Shaping a minibinder against Cas2

The target is the CRISPR-associated endonuclease Cas2 from a Micrarchaeota archaeon, or possibly one domain of it: MQILYLYDIKARNKREFNRVKRSFYYHLNKLALKRSSFRTKSALLIDGTKEQLLDAFFKRFGNKVEVYKVVAKSVEMF

The starting binder has 85 residues: SIERLIITLNPNKGTLVIVLEDGDIELIIKVIKFLKRKIRRIRAKLKASKGSYSEETESDARELRFFKLILRALEQALRIIRRQQ

This is the structural model for those sequences.
């Protein structure tokens, strides 16, 4: 089972956006996800065994990041 | 209710399976609105970079295609659900 996370950074202004973006990618990079997990800049395809890890990651940002989970059986994009 | 939506891209690409439990229409509508906002922003960004080739514009084009595929699948799912009600 794979999970597709679709996300967008929400901010009131440019300065807040850049602050959240820096924090978001700093912590995301610490998860050491495979490069292939990034389907786009704002779409992550993650193995289901990592669901709890990613849910906790997104939860730390609260309403600063809009995120939706979509359960996927198999995905190949090209 | 729709338990599974299968999108077949072409013979050499793969299958996206979207599993929607209990036919949550409000969640589907929220994701559709989210995708439309993303697509609108990406289109505007590509339009503003008209004629410029770069890794960023190629990345934006891939993102646009990816989100359009998901959007079409969700819109089809929503149409099916609404016809059954």
């Amino acid at each position: 089972m794979q999970i597709l996370y679709l996300y967008d950074i929400k901010a009131r202004n440019k300065r807040e956006f850049n602050r959240v973006k820096r924090s978001f990618y700093y912590h995301l990079n610490k998860l050491a996800l495979k490069r292939s997990s990034f389907r786009t800049k704002s779409a992550l395809l993650i193995d289901g065994t990592k669901e709890q890890l990613l849910d906790a990651f997104f939860k730390r940002f609260g309403n600063k990041v809009e995120v939706y989970k979509v359960v996927a059986k198999s995905v190949e994009m090209f | 209710s729709i338990e599974r939506l299968i999108i077949t891209l072409n013979p050499n690409k793969g299958t996206l399976v979207i599993v929607l439990e209990d036919g949550d229409i409000e969640l589907i509508i929220k994701v559709i609105k989210f995708l439309k906002r993303k697509i609108r922003r990406i289109r505007a960004k590509l339009k503003a970079s008209k004629g410029s080739y770069s890794e960023e514009t190629e990345s934006d084009a891939r993102e646009l295609r990816f989100f359009k595929l998901i959007l079409r699948a969700l819109e089809q799912a929503l149409r099916i659900i609404r016809r059954q009600q």

The site is mostly beta sheet. A binder strand pairs with the target's Val71 and Val75, while two helices cover its Leu6, Ala43 and Tyr68 and reach its polar Asp8, Glu66 and Arg39–Ser42 loop. However plausible they look, all structures and binding effects here are computed, not measured.

The first variant, P11E/I80K, replaces two binder residues with no lasting target contact. Does it make a weaker binder? A stronger one, in fact, by prediction, and it becomes the running best. Glu11 forms a salt bridge with target Arg39, and the binder shifts so that its first strand pairs with target Val71. Lys80 makes no steady contact, so Glu11 is the likelier contributor, though it is not tested alone.

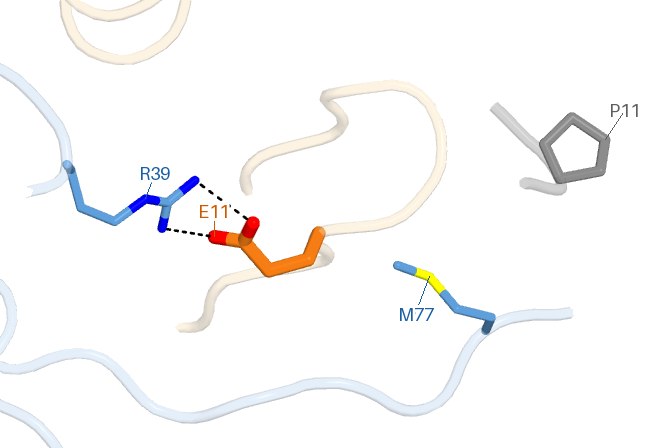
P11E with target Arg39 and Met77, showing the old side chain in gray, the new in orange and the target in blue. Dashes in these pictures mark polar contacts in a single prediction; a bond that most other predictions lack is treated as absent in the text.

Binder Glu3 and Leu5 bond to the target backbone at Lys69, and Asn12 grazes target Met77. In what direction, if any, would E3I/L5V/N12A move binding? Downward, the prediction says. All three positions disengage and binder Leu9 loses its backbone bond, suggesting that the first strand peels away.

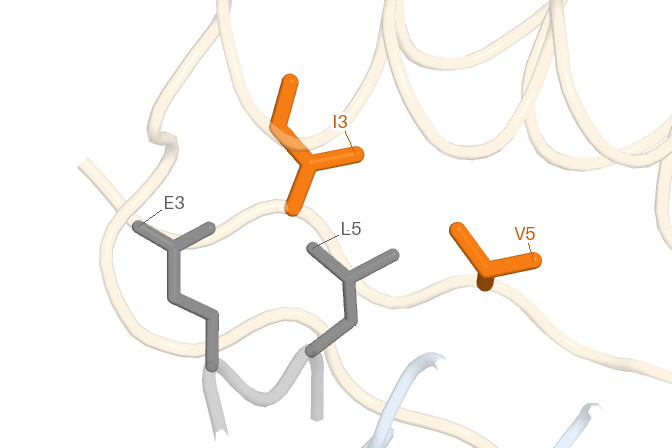
L5V and E3I, with no target residue near enough to draw.

Binder Ile2 rests on target Asp55, Val67 and Lys69, Leu5 pairs with the target strand, and Glu63 hydrogen-bonds to target Thr40 and Ser42. Could I2Y/L5F/E63N cost some grip? Yes, the modelled grip loosens. Tyr2 comes free, Phe5 loses the bond to target Val71, and Asn63, perhaps too short, gives up the loop hydrogen bonds.

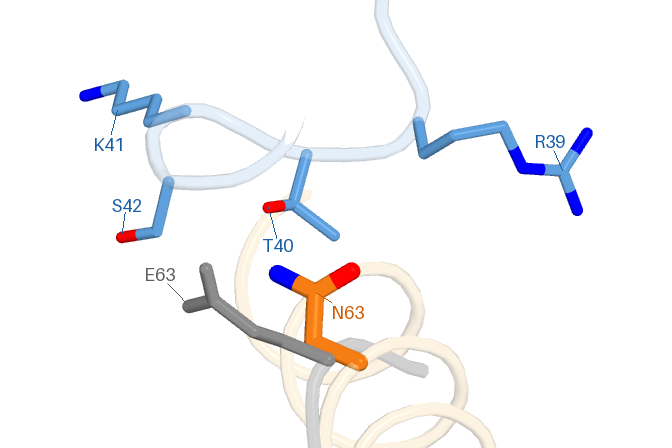
E63N beside the target loop from Arg39 to Ser42.

Binder Leu5 and Ile7 lie against target Val70, and Phe67 against target Ala43. Does L5V/I7A/F67Y strengthen binding? No, predicted binding stays about the same, and the running best stands. The smaller residues keep their backbone bonds, which may matter more here than bulk. Tyr67 takes over binder Glu63's hydrogen bonds to target Thr40 and Ser42.

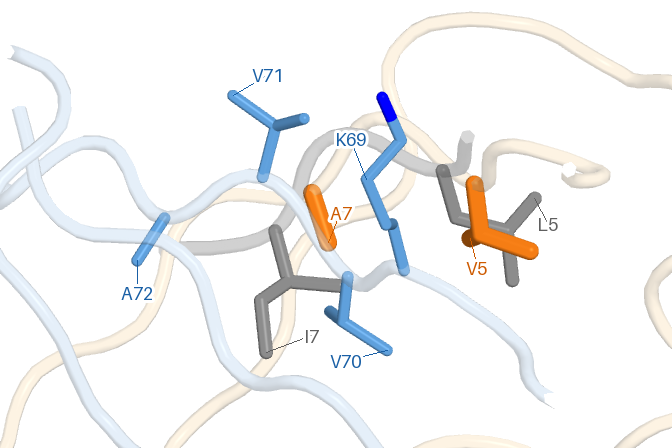
I7A and L5V along target Lys69 to Ala72.

Binder Glu11 and Asp60 form salt bridges with target Arg39 and Lys41, while Ile2 sits against target Val67. Would I2T/E11P/D60V push affinity up or down? Down, as computed. None of the replacements holds a contact. Losing two acids facing a basic loop is a plausible cause, though the first strand also loosens.

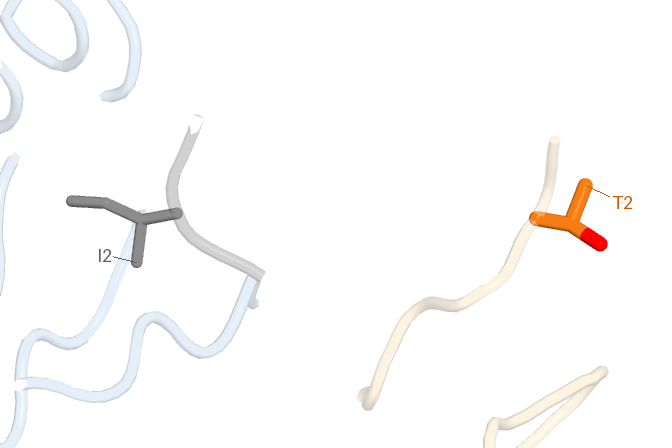
I2T, with no target residue within drawing range.

I2D/R4E/I6D puts acids where the binder leans on target Val67, Lys69 and Val71, and where Arg4 pairs with target Glu51. Is this a weaker binder? Yes, it is predicted to be. Glu4 finds target Lys73, but both aspartates detach and the pose shifts. Charged groups are probably poor partners for those valines.

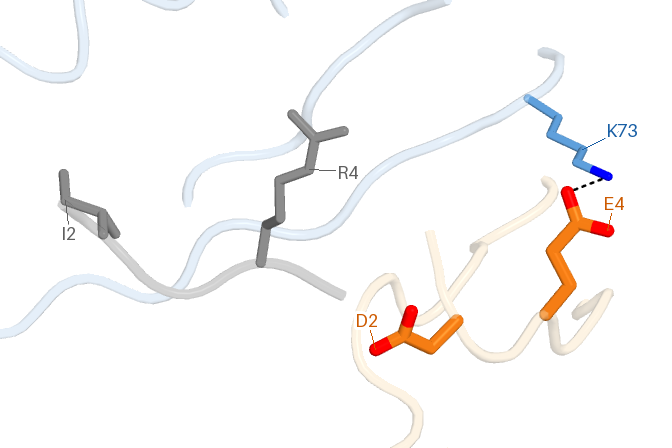
R4E and I2D with target Lys73.

Binder Glu3 and Leu9 bond to the target backbone at Lys69 and Lys73, and Arg41 pairs with target Asp8. Which way, if any, does E3D/L9R/R41Q move binding? Predicted binding falls. Asp3 and Arg9 lose contact, neutral Gln41 only brushes Asp8, and the binder moves. Lost strand pairing and the missing salt bridge could both contribute.

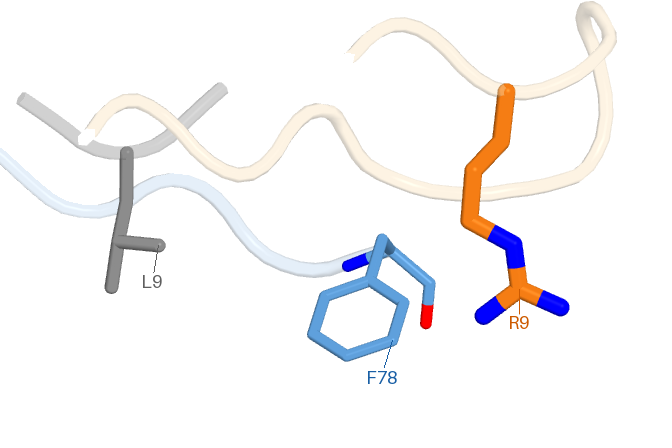
L9R with target Phe78.

Binder Gly23 has no stable partner, while Leu27 and Val31 press on target Tyr68. Could G23L/L27Y/V31I loosen the grip? No, the modelled grip tightens, and this becomes the running best. Leu23 covers target Val70, Tyr27 and Ile31 stay on Tyr68, and Tyr27 hydrogen-bonds to the backbone of target Lys69. The pose shifts, with the first strand releasing target Val71 and the second pairing with target Lys73. More buried hydrophobic surface may explain the gain, but no single mutation can claim it.

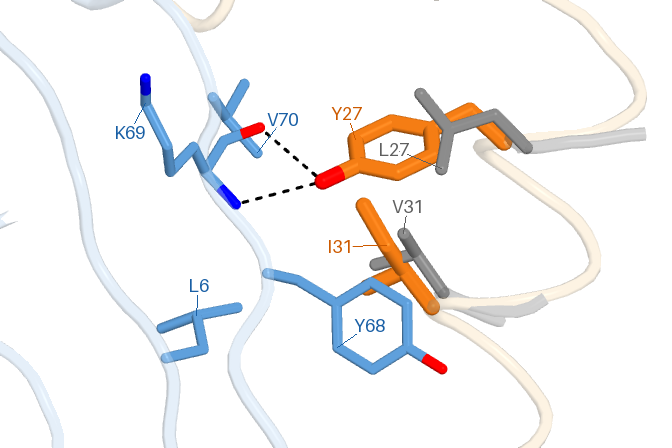
L27Y and V31I with target Leu6, Tyr68, Lys69 and Val70.

Binder Thr15 now bonds to the backbone of target Met77, Arg41 still pairs with target Asp8, and Arg62 skims target Thr40. Does T15E/R41Y/R62G strengthen binding? No, it is expected to weaken. All three contacts vanish, as does the backbone bond to target Lys73. Tyrosine cannot replace arginine's charge, which probably adds to the cost of the frayed strand.

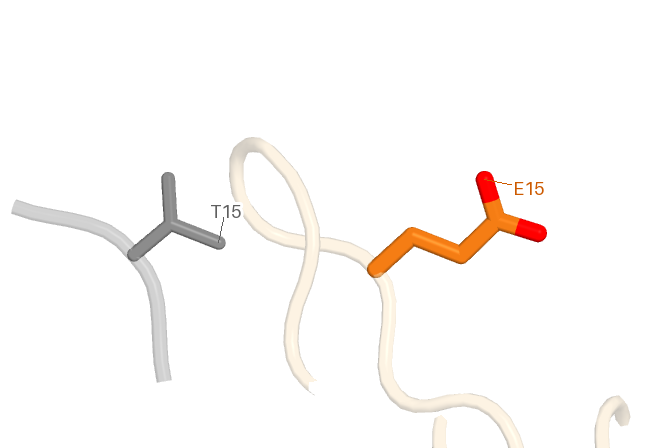
T15E, with no target residue close enough to show.

Binder Ile18 touches target Leu45, Phe34 spans target Leu6, Tyr7, Asp8, Glu66 and Tyr68, and Ser59 just reaches target Lys41. Does I18V/F34L/S59D send affinity up or down? Far down, in the prediction. Val18 meets target Ala72 instead of Leu45, Leu34 misses Leu6, and Asp59 finds no partner. The smaller hydrophobic side chains likely leave the sheet poorly covered.

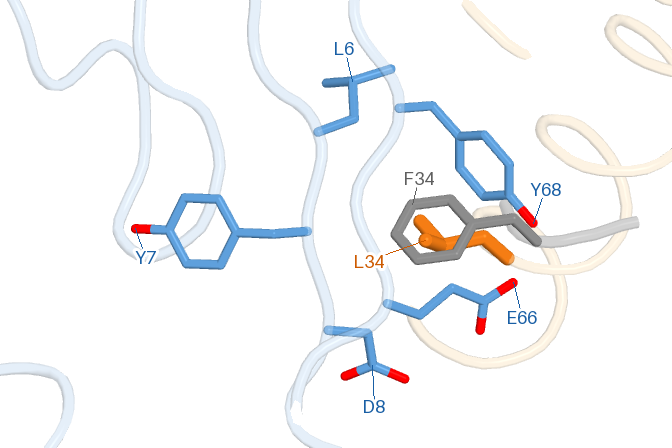
F34L among target Leu6, Tyr7, Asp8, Glu66 and Tyr68.

I18A/E63L alters the binder's contact with target Leu45 and its hydrogen bonds to target Thr40 and Ser42. Might it make a weaker binder? Yes, a far weaker one by prediction. Ala18 loses touch, Leu63 only grazes the loop, and the shifted binder loses its salt bridge to target Arg39. Alanine seems too small for its spot, and leucine's side chain cannot hydrogen-bond.

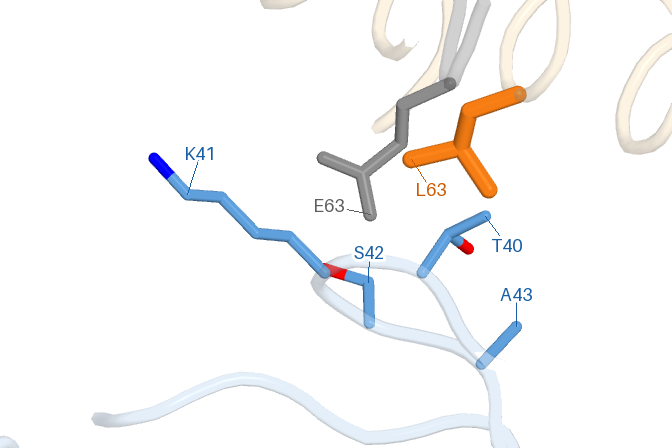
E63L beside target Thr40 to Ala43.

Binder Thr15 pairs with target Met77, and Tyr27 lies on target Tyr68 and Lys69. Where would T15V/Y27R move binding? Predicted binding stays put, and so does the running best. Val15 keeps the backbone pairing, and Arg27 loses the ring's packing but still bonds to the Lys69 backbone. Preserving those hydrogen bonds may be enough.

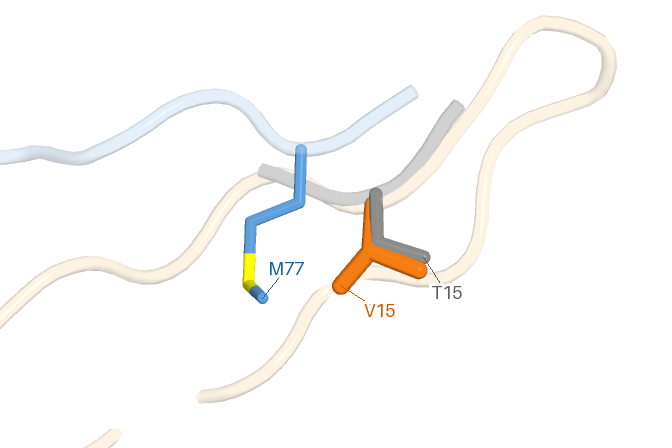
T15V with target Met77.

Binder Leu5 is now off the interface, Leu16 touches target Arg39, and Val19 pairs with target Lys73. Could L5V/L16I/V19I cost the binder some hold? No, the computed hold tightens, giving a new running best. Ile16 settles on target Ser74 and Glu76, and Ile19 keeps its backbone bond. Binder Leu20 and Glu21 gain packing against target Leu4 and Val71, respectively. Beta-branched residues such as isoleucine favor strands, which may help seat this one.

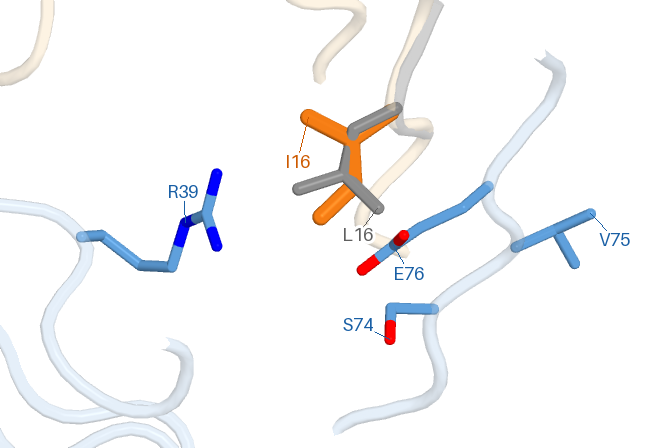
L16I with target Arg39, Ser74, Val75 and Glu76.

Binder Thr15 and Ile18 meet target Met77 and Leu45, while Glu21 bonds to target Val71 and forms a salt bridge with target Lys73. Does T15I/I18F/E21S improve binding? No, predicted binding gets much weaker. Phe18 lands on target Leu4, Val70 and Ala72, Ile15 pairs with target Glu76, and Ser21 lets go. Backbone bonds to target Lys73 and Val75 break, perhaps because the bulky ring displaces the strand or its Glu21 anchor is gone.

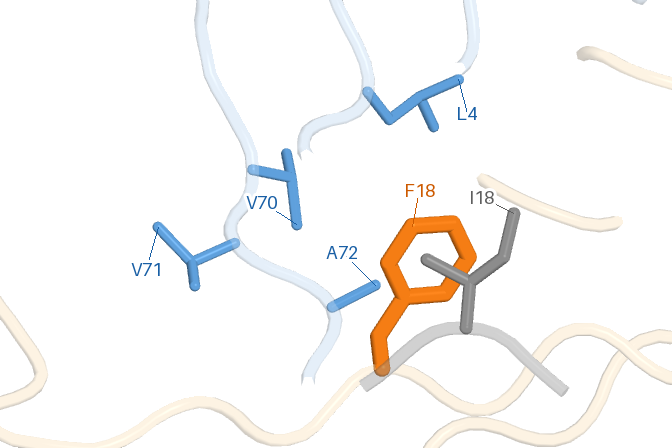
I18F with target Leu4, Val70, Val71 and Ala72.

Binder Leu20 and Leu23 both cover target Val70, and Leu20 also reaches target Leu4. Would L20M/L23E raise or lower affinity? It lowers the modelled affinity sharply. Both positions detach, the pose moves, and much of the second strand unpairs. A charge beside this greasy patch is a likely problem, though methionine may share the blame.

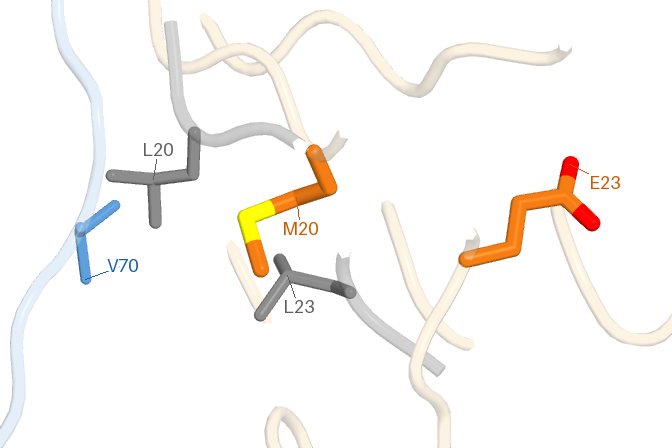
L20M and L23E with target Val70.

Binder Val17 pairs with target Val75, Asp60 forms a salt bridge with target Lys41, and Ala61 has no regular contact. Is V17L/D60N/A61K a weaker binder? Just equivalent, by prediction, so it is not kept. Leu17 retains the backbone bond and touches target Met77, Asn60 hydrogen-bonds to Lys41, and Lys61 stays free. Packing lost at target Leu4 and Glu76 may offset any gain.

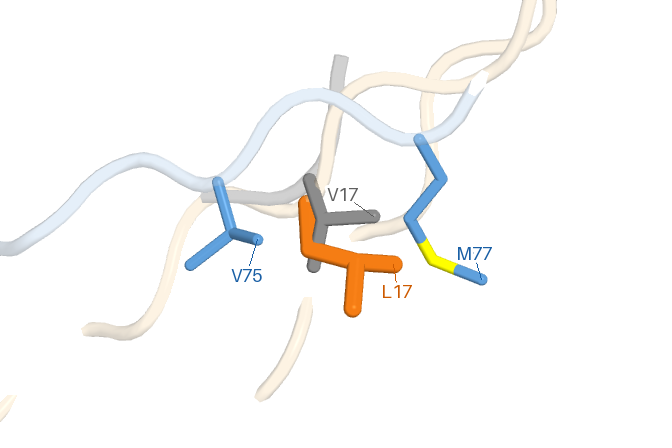
V17L with target Val75 and Met77.

Binder Glu21 holds target Val71 and Lys73, while Phe66 and Phe67 cover target Ala43 and the adjoining loop. In which direction, if either, does E21Q/F66G/F67N take binding? Steeply downward, as predicted. Gln21 keeps the backbone bond but not the salt bridge, Gly66 and Asn67 hardly reach the target, and the strand pairing slips by a residue. Removing both rings probably accounts for much of the loss.

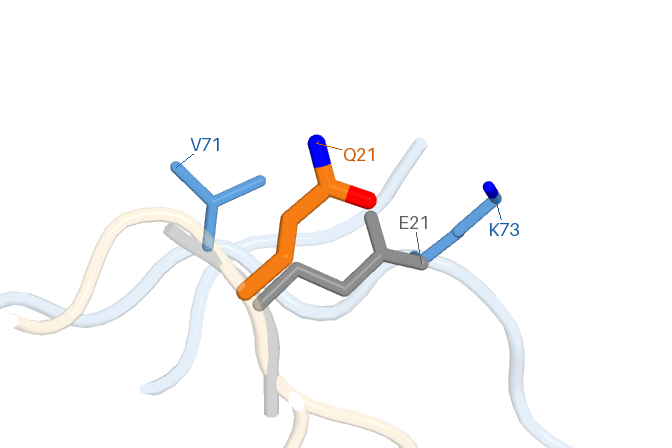
E21Q with target Val71 and Lys73.

The best design overall carries L5V/P11E/L16I/V19I/G23L/L27Y/V31I/I80K, has a confidently modelled interface, and is predicted to bind far better than the start: SIERVIITLNENKGTIVIILEDLDIEYIIKIIKFLKRKIRRIRAKLKASKGSYSEETESDARELRFFKLILRALEQALRKIRRQQ

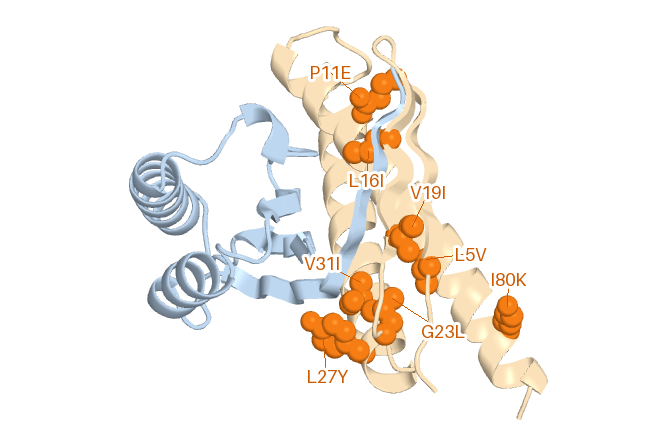
The final complex, with the target in pale blue, the binder in pale orange and the mutated side chains as orange spheres.

The predictions favor a binder whose positions 15, 17, 19 and 21 pair backbone to backbone with target Met77, Val75, Lys73 and Val71. Modest side-chain swaps at 15, 17 and 19 appear tolerated while that pairing survives. Around it they favor well-fitted hydrophobic residues: isoleucine at binder 16 and 18, leucine at 20 and 23 over target Val70, Ile31 and Phe34 on target Tyr68, and aromatic rings at 66 and 67 by the target loop. Binder position 27 accepts tyrosine or arginine, both hydrogen-bond donors to the target backbone.

At the rim, they favor basic binder residues at 37, 38 and 41 facing target Glu66 and Asp8, glutamates at 11 and 21 facing target Arg39 and Lys73, and hydrogen-bonding groups at 60 and 63 for target Thr40 to Ser42. Because the mutations come in groups, each preference is an inference. With that caution, the predictions argue against resizing binder Ile18, shrinking the interface phenylalanines, placing acids against the target's valines, or leaving its polar loop without partners.